# Designing a minibinder against a Sulfurimonas nucleotidyltransferase family protein

The target was a nucleotidyltransferase family protein from Sulfurimonas, possibly a single domain of it.

Target sequence: MTLNSIINFLHEHKDELKQDYYVEEIGVFGSYAKHQEKESSDIDFFVKFSQKSYRNLTRLYDYFEKAFGKKVDIITEHKNMRPSLRREIQSSIIYG

The site spanned a helical face from target Y54 to K66, the strand from V72 to T76, and nearby residues including D42, K71, M81, R82 and L85. The binder was a helical protein of 81 residues that met this surface mainly through its second helix.

Starting binder: NKYMNEQGLKIFLEFVRVRFRLALEEAKKKGMDLYYIFDIYKSMYKMILLQRIESEKERKEIMDKAKEVLKEVLDEFIKNN

Computed backbone of the complex, before any changes:
């Protein structure tokens, strides 16, 4: 699993993600975006939902874990996100 | 970089309990694996704490307590259902 294959998946499924999973924007950050991933690495996503809820977040976890066959971490856009984390995400993020 | 005081922790853990109980009820109706939902909820709260708490030590302490609550709710749910 590589960054390029993850980004290609996001592009291929963009309409489904928008329409069925309420994903407005999505990017990959962390180890995969920095080309520092290991086989055990989780895939880190930053997501902005058009409709944010625990149910929609849970559904997206399920969708990605089935699609990629591995654990994912999903950070959602939030007005109260601590600035140091926001800067860390923005420093590596690759948008889908 | 915000320190979570004792009352804030109590409120957070009560929220974890209530939301996870509702998630388990939905998962059961849909025939989803309850242990899989438990794993997803651990990941979700880990990320929520990462967003809110600057100290790695404090995040681990709170996350350990959240895991205990999640496990307790799961065990009670399985026993009663």
């Amino acid at each position: 699993m590589t960054l390029n294959s993850i980004i290609n998946f996001l592009h291929e499924h963009k309409d489904e993600l928008k329409q069925d999973y309420y994903v407005e924007e999505i990017g990959v950050f962390g180890s995969y975006a920095k080309h520092q991933e290991k086989e055990s690495s989780d895939i880190d996503f930053f997501v902005k939902f058009s409709q944010k809820s625990y149910r929609n977040l849970t559904r997206l976890y399920d969708y990605f874990e089935k699609a990629f066959g591995k654990k994912v971490d999903i950070i959602t856009e939030h007005k109260n996100m601590r600035p140091s984390l926001r800067r860390e995400i923005q420093s590596s993020i690759i948008y889908g | 970089n915000k320190y979570m005081n004792e009352q804030g922790l109590k409120i957070f853990l009560e929220f974890v309990r209530v939301r996870f109980r509702l998630a388990l009820e939905e998962a059961k109706k849909k025939g989803m694996d309850l242990y899989y939902i438990f794993d997803i909820y651990k990941s979700m709260y880990k990320m929520i704490l990462l967003q809110r708490i600057e100290s790695e030590k404090e995040r681990k302490e709170i996350m350990d307590k959240a895991k205990e609550v999640l496990k307790e709710v799961l065990d009670e749910f399985i026993k009663n259902n």

All the structures below, and every gain, loss or tie, were computational estimates rather than measurements. Each design was made by swapping binder residues in the running best and was compared with it.

## Design 1: S43R

Binder S43, on the second helix, rested against target Y61. Modeling suggested that with S43R the binder gained affinity, and this became the running best.

The arginine formed a salt bridge with target E65, hydrogen-bonded to the V72 backbone and lay against K71. Its reach to polar partners beyond serine's range probably outweighed the like charge of K71.

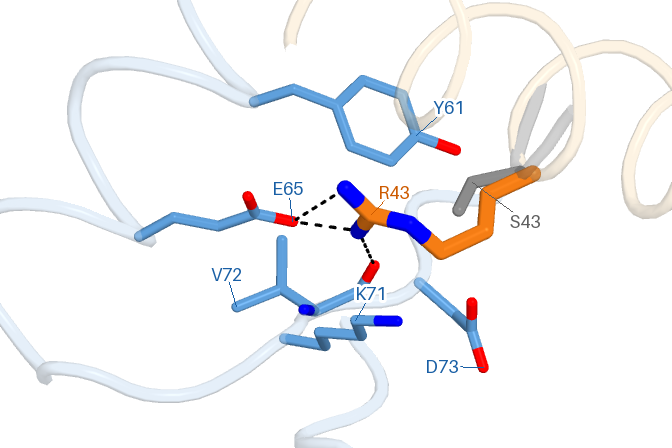
S43R beside target Y61, E65, K71 and V72, with the old side chain gray, the new one orange and target residues blue. Dashes in these pictures mark polar contacts in a single prediction; the text goes by what most predictions agree on, which may be fewer bonds.

## Design 2: R43N and M47K

Binder R43 linked target E65 and V72, while M47, a turn further along, leaned on target D73. Applied to the running best, R43N and M47K were predicted to strongly disfavor binding, and were dropped.

The binder adopted a different pose, with N43 only grazing target R82 and K47 finding no lasting partner. Either swap could have dislodged it.

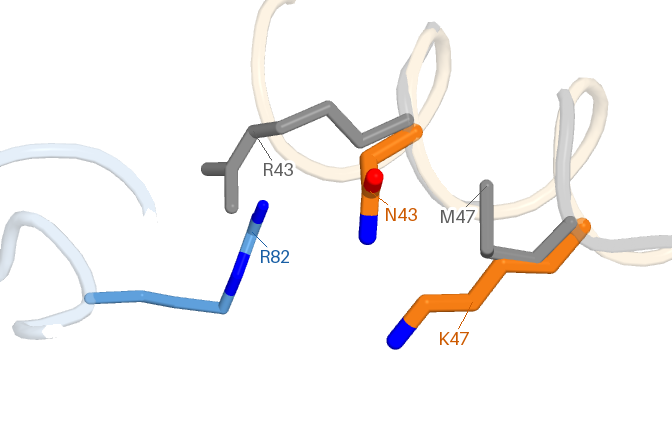
R43N and M47K with target R82, the old binder superimposed on the new pose.

## Design 3: M32Q, R43A and Q51D

Binder loop residue M32 brushed target D62, and R43 held E65 and V72. Binder Q51 nestled against target I75, M81 and L85, sharing a backbone hydrogen bond with R82. Introducing M32Q, R43A and Q51D brought a large predicted decline in binding.

No reliable pose emerged. A charged aspartate seemed ill suited to the nonpolar surroundings of position 51, but the swaps could not be judged separately.

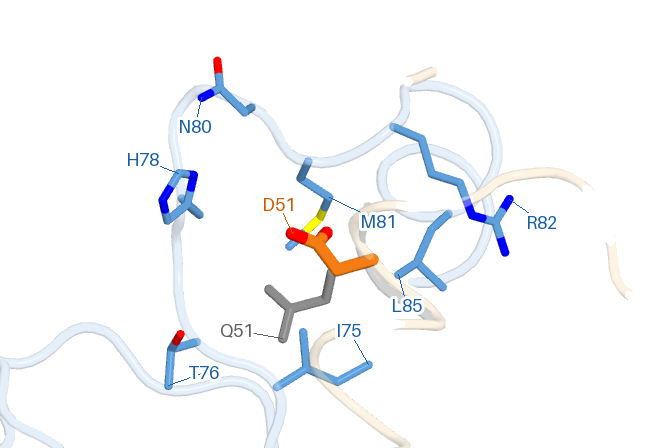
Q51D overlaid on the earlier pose, near target I75, M81, R82 and L85.

## Design 4: Y36K, R43K and M44N

Along the second helix, binder Y36 hydrogen-bonded to target D62, R43 paired with E65, and M44 covered Y54, L57 and Y61. For Y36K, R43K and M44N, the predicted outcome was a large loss of affinity.

The binder could not be placed with confidence. Lysine kept arginine's charge without its broad hydrogen-bonding head, and asparagine gave up methionine's greasy surface, so several explanations were plausible.

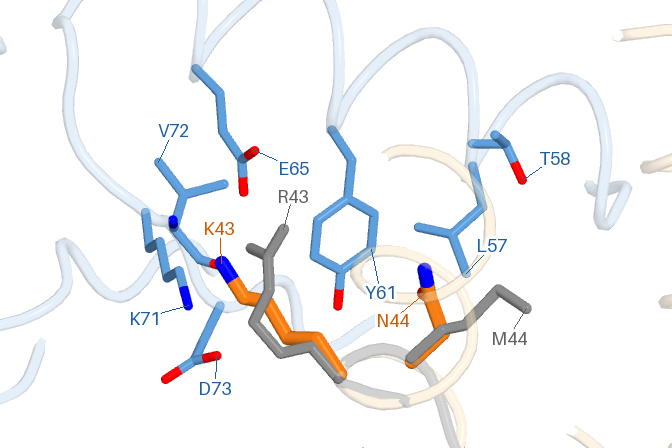
R43K and M44N overlaid on the earlier pose, near target L57, Y61, E65 and V72.

## Design 5: R43A

Here R43A alone replaced the binder arginine that touched target E65, K71 and V72. The prediction was reduced binding, so arginine stayed.

Alanine touched only target Y61, and binder R52 lost its hold on target H78. This single swap suggested that the arginine's polar contacts helped secure the interface.

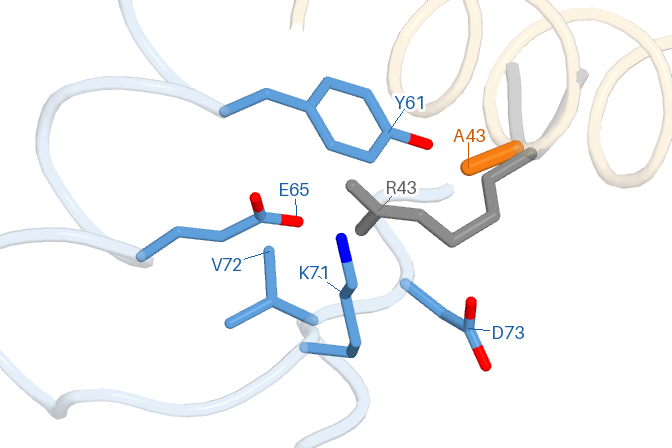
R43A beside target Y61, E65, K71 and V72.

## Design 6: F15E and R19Q

On the first helix, binder F15 had no stable target contact, and R19 lay against target Y54. The sequence containing F15E and R19Q was predicted to bind more tightly and became the running best.

E15 both touched and hydrogen-bonded to target Y54, while Q19 preserved the packing there. The added bond was a likely contributor, although this design did not separate the swaps.

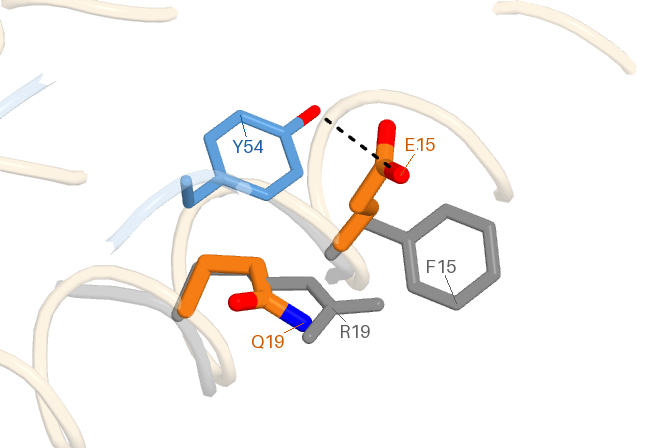
F15E and R19Q beside target Y54.

## Design 7: Y41F

Binder Y41, on the second helix, sat against target T58. Modeling suggested that with Y41F the binder retained its affinity, and the running best was unchanged.

Phenylalanine made the same contact, so the ring apparently sufficed without its hydroxyl.

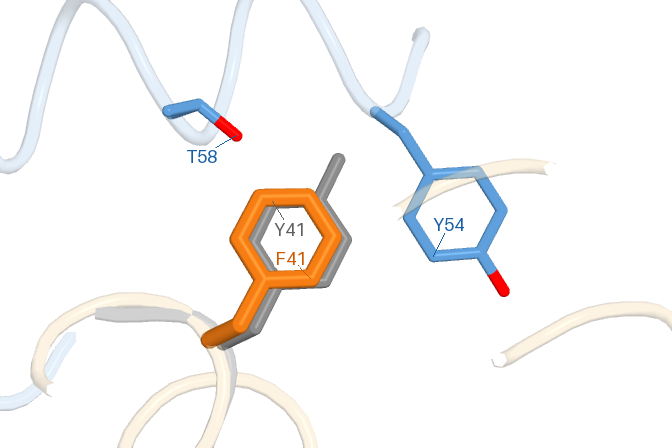
Y41F beside target Y54 and T58.

## Design 8: Y36D and R43H

Binder Y36 hydrogen-bonded to target D62, and R43 engaged E65 and V72. Applied together, Y36D and R43H strongly disfavored binding in the model.

D36 had no lasting contact, perhaps repelled by the acidic target D62. H43 touched target Y61 and hydrogen-bonded to D73 and the V72 backbone, but made no salt bridge. Binder D39 also lost its salt bridge to target K71, and binder I53 its backbone bond to R82.

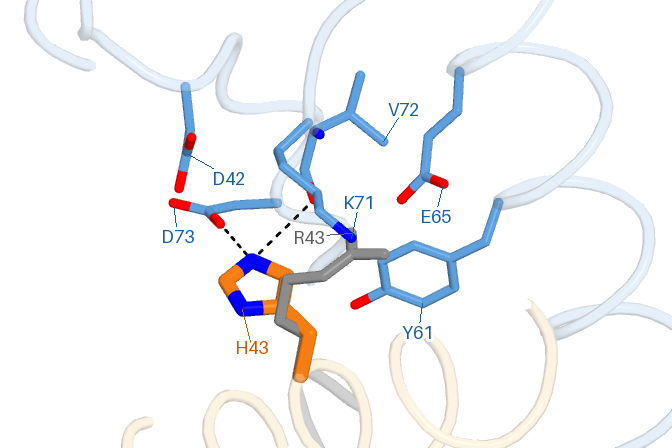
R43H among target Y61, E65, V72 and D73.

## Design 9: I40L

Binder I40, on the second helix, rested on target Y61. Introducing I40L produced essentially no shift in predicted binding, and isoleucine was kept.

Leucine touched target T58 as well as Y61. Elsewhere, binder Q51 gained a bond to the target T76 backbone but left M81, and binder I53 lost its bond to R82. These changes may have canceled out.

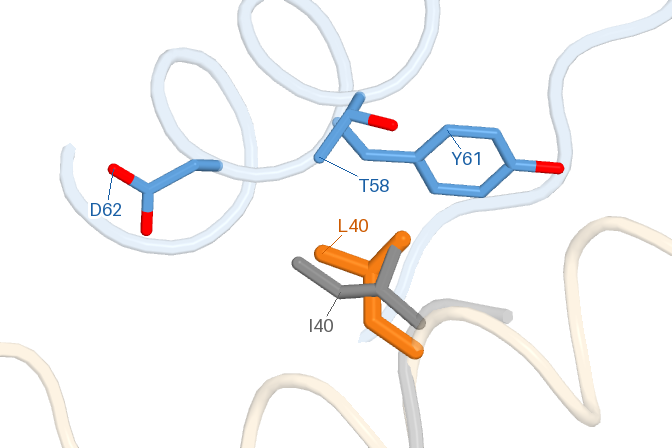
I40L beside target T58, Y61 and D62.

## Design 10: V18I, Q19R and D64S

Binder V18 and D64, on the first and third helices, made no persistent target contacts, while Q19 touched target Y54. For V18I, Q19R and D64S, the predicted outcome was a loss of affinity.

I18 and S64 remained uninvolved, and R19 still touched target Y54. However, binder E15 stopped packing against Y54, and binder I53 lost its bond to R82. The returning arginine may have disturbed E15, but no swap was isolated.

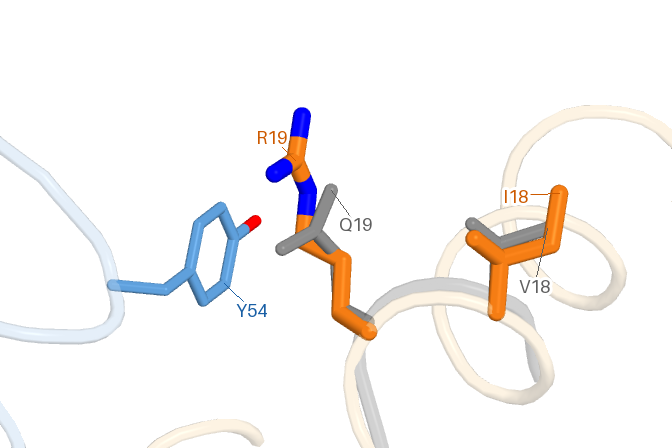
Q19R and V18I near target Y54.

## Design 11: Q19Y, R43Q and Q51H

Binder Q19 touched target Y54, R43 paired with E65, and Q51 lay among I75, M81 and L85. With Q19Y, R43Q and Q51H, the computed verdict was sharply reduced binding.

The model found no dependable pose. Losing the charge at position 43 was one possible cause, and fitting rings at 19 and 51 was another.

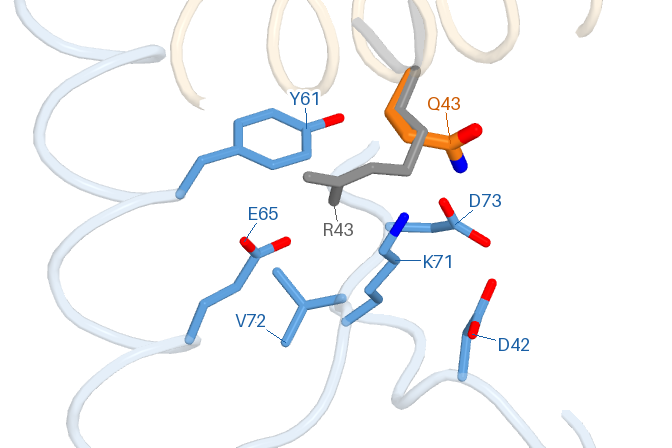
R43Q overlaid on the earlier pose, near target E65, K71, V72 and D73.

## Design 12: R43E and A66V

Binder R43 formed its salt bridge with target E65, whereas A66, on the third helix, had no regular target partner. The sequence containing R43E and A66V was predicted to bind far more loosely.

Its placement was uncertain. Glutamate would have faced the acidic target D42, E65 and D73, making repulsion a reasonable inference, though A66V was not tested alone.

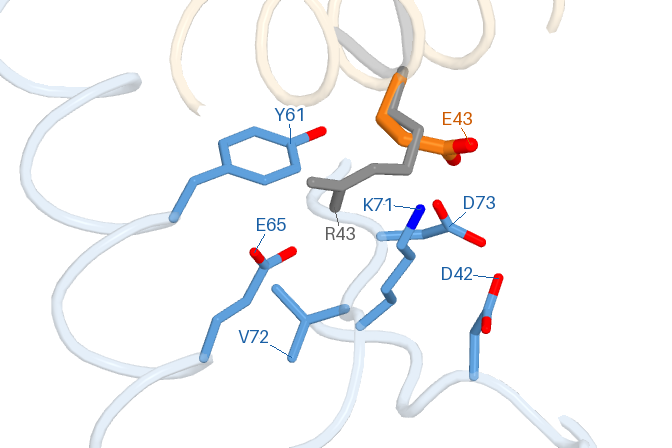
R43E overlaid on the earlier pose, near target D42, E65 and D73.

## Design 13: K29D, Y36R and D75E

Binder K29 and D75, on the first and third helices, lacked stable target contacts, while Y36 hydrogen-bonded to target D62. Modeling suggested that with K29D, Y36R and D75E the binder gained affinity, and all were carried into the running best.

R36 formed salt bridges with target D62 and E65, bonded to the D62 backbone and lay against the like-charged K66. Binder R43 now paired with target D42 and D73, and its unfavorable charge contact with K71 disappeared. Binder I40 also reached target D62. The arginines seemed to divide the acidic patch between them, although indirect effects of D29 and E75, still without contacts, remained possible.

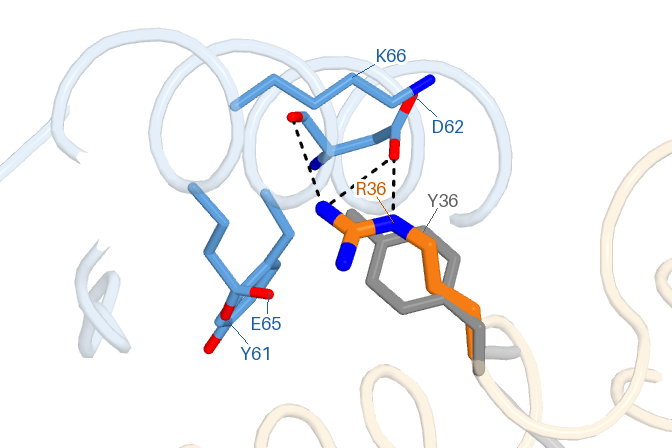
Y36R beside target Y61, D62, E65 and K66.

## Design 14: R36Y, I40L and R43A

Binder R36 paired with target D62 and E65, I40 touched T58, Y61 and D62, and R43 paired with D42 and D73. Applied to the running best, R36Y, I40L and R43A were predicted to strongly disfavor binding.

No trustworthy pose resulted. Since I40L had been neutral earlier, removing both arginines was the likelier cause.

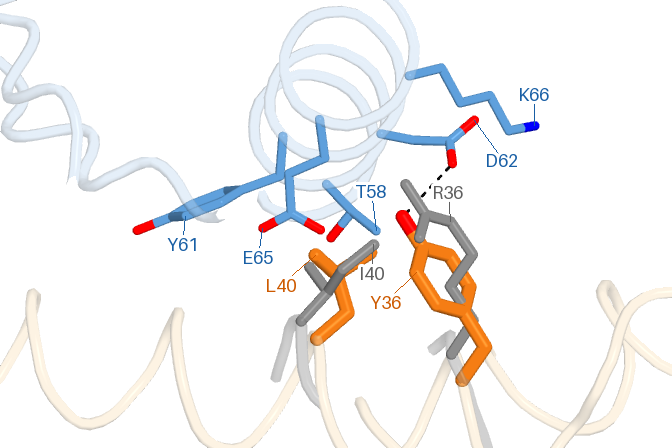
R36Y and I40L near target T58, Y61, D62 and E65.

## Design 15: Y41R, R43F and E54L

Binder Y41 touched target T58, and R43 engaged D42 and D73. Binder loop residue E54 formed a salt bridge with target R82 and a hydrogen bond with S84. Introducing Y41R, R43F and E54L led to a steep decline in predicted binding.

The bound arrangement was unresolved. Phenylalanine and leucine could not form salt bridges, which may have mattered, but individual effects were unknown.

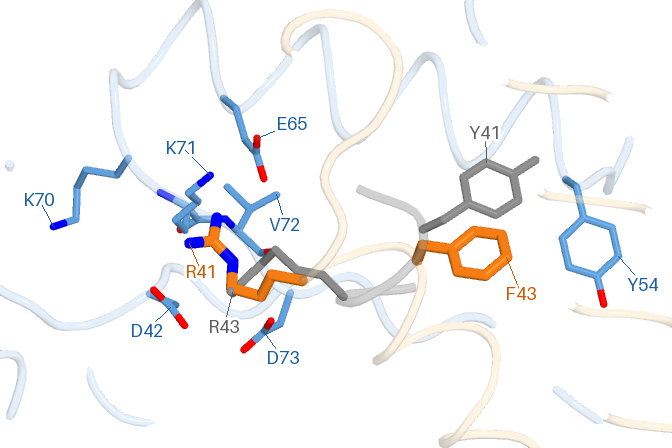
R43F and Y41R overlaid on the earlier pose, near target D42, Y54, E65 and D73.

## Design 16: E15I

Binder E15 touched and hydrogen-bonded to target Y54. For E15I, the predicted outcome was a loss of affinity, so glutamate stayed.

Isoleucine kept the packing but not the hydrogen bond, suggesting that this position benefited from a polar partner for the tyrosine.

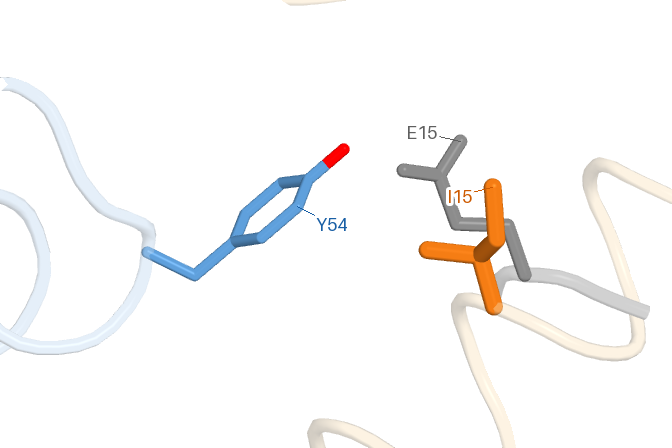
E15I beside target Y54.

## The final binder

Design 13 was the overall best, with a confidently modeled interface and far better predicted binding than the start. It carried F15E, R19Q, K29D, Y36R, S43R and D75E.

Final binder: NKYMNEQGLKIFLEEVRVQFRLALEEAKDKGMDLYRIFDIYKRMYKMILLQRIESEKERKEIMDKAKEVLKEVLEEFIKNN

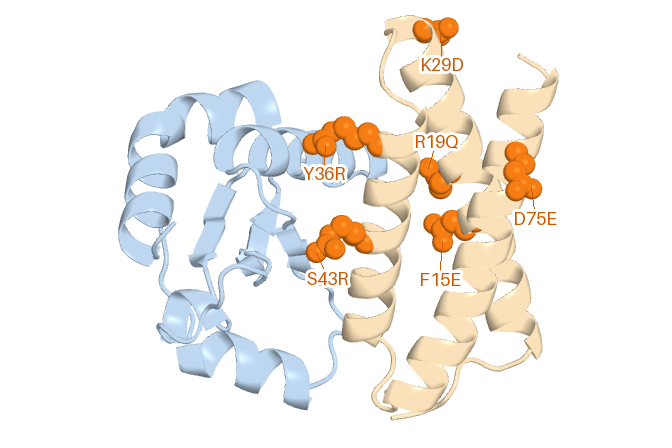
The final complex, with the target pale blue, the binder pale orange and side chains that differ from the start as orange spheres.

## What the target wanted from a binder

The predictions favored long, positive side chains facing the target's acidic patch: arginine at binder position 43 for D42, D73 and the V72 backbone, and arginine at 36 for D62 and E65. Every design that replaced R43 fared worse, although only alanine was tested alone. Beside target Y54, they favored a hydrogen-bonding glutamate at binder 15, accompanied by glutamine at 19.

Binder I40, M44 and M47 supplied nonpolar packing across target Y54, L57, Y61 and I75. Leucine served about equally well at binder 40, as did phenylalanine at 41. Binder Q51 and E54 held the region around target R82, and binder E26 paired with R55, though none was tested individually.

The predictions argued against removing R43 or making position 15 nonpolar. More tentatively, because the evidence came from combined swaps, they discouraged acids at binder 36, 43 or 51 and polar replacements for M44 or M47.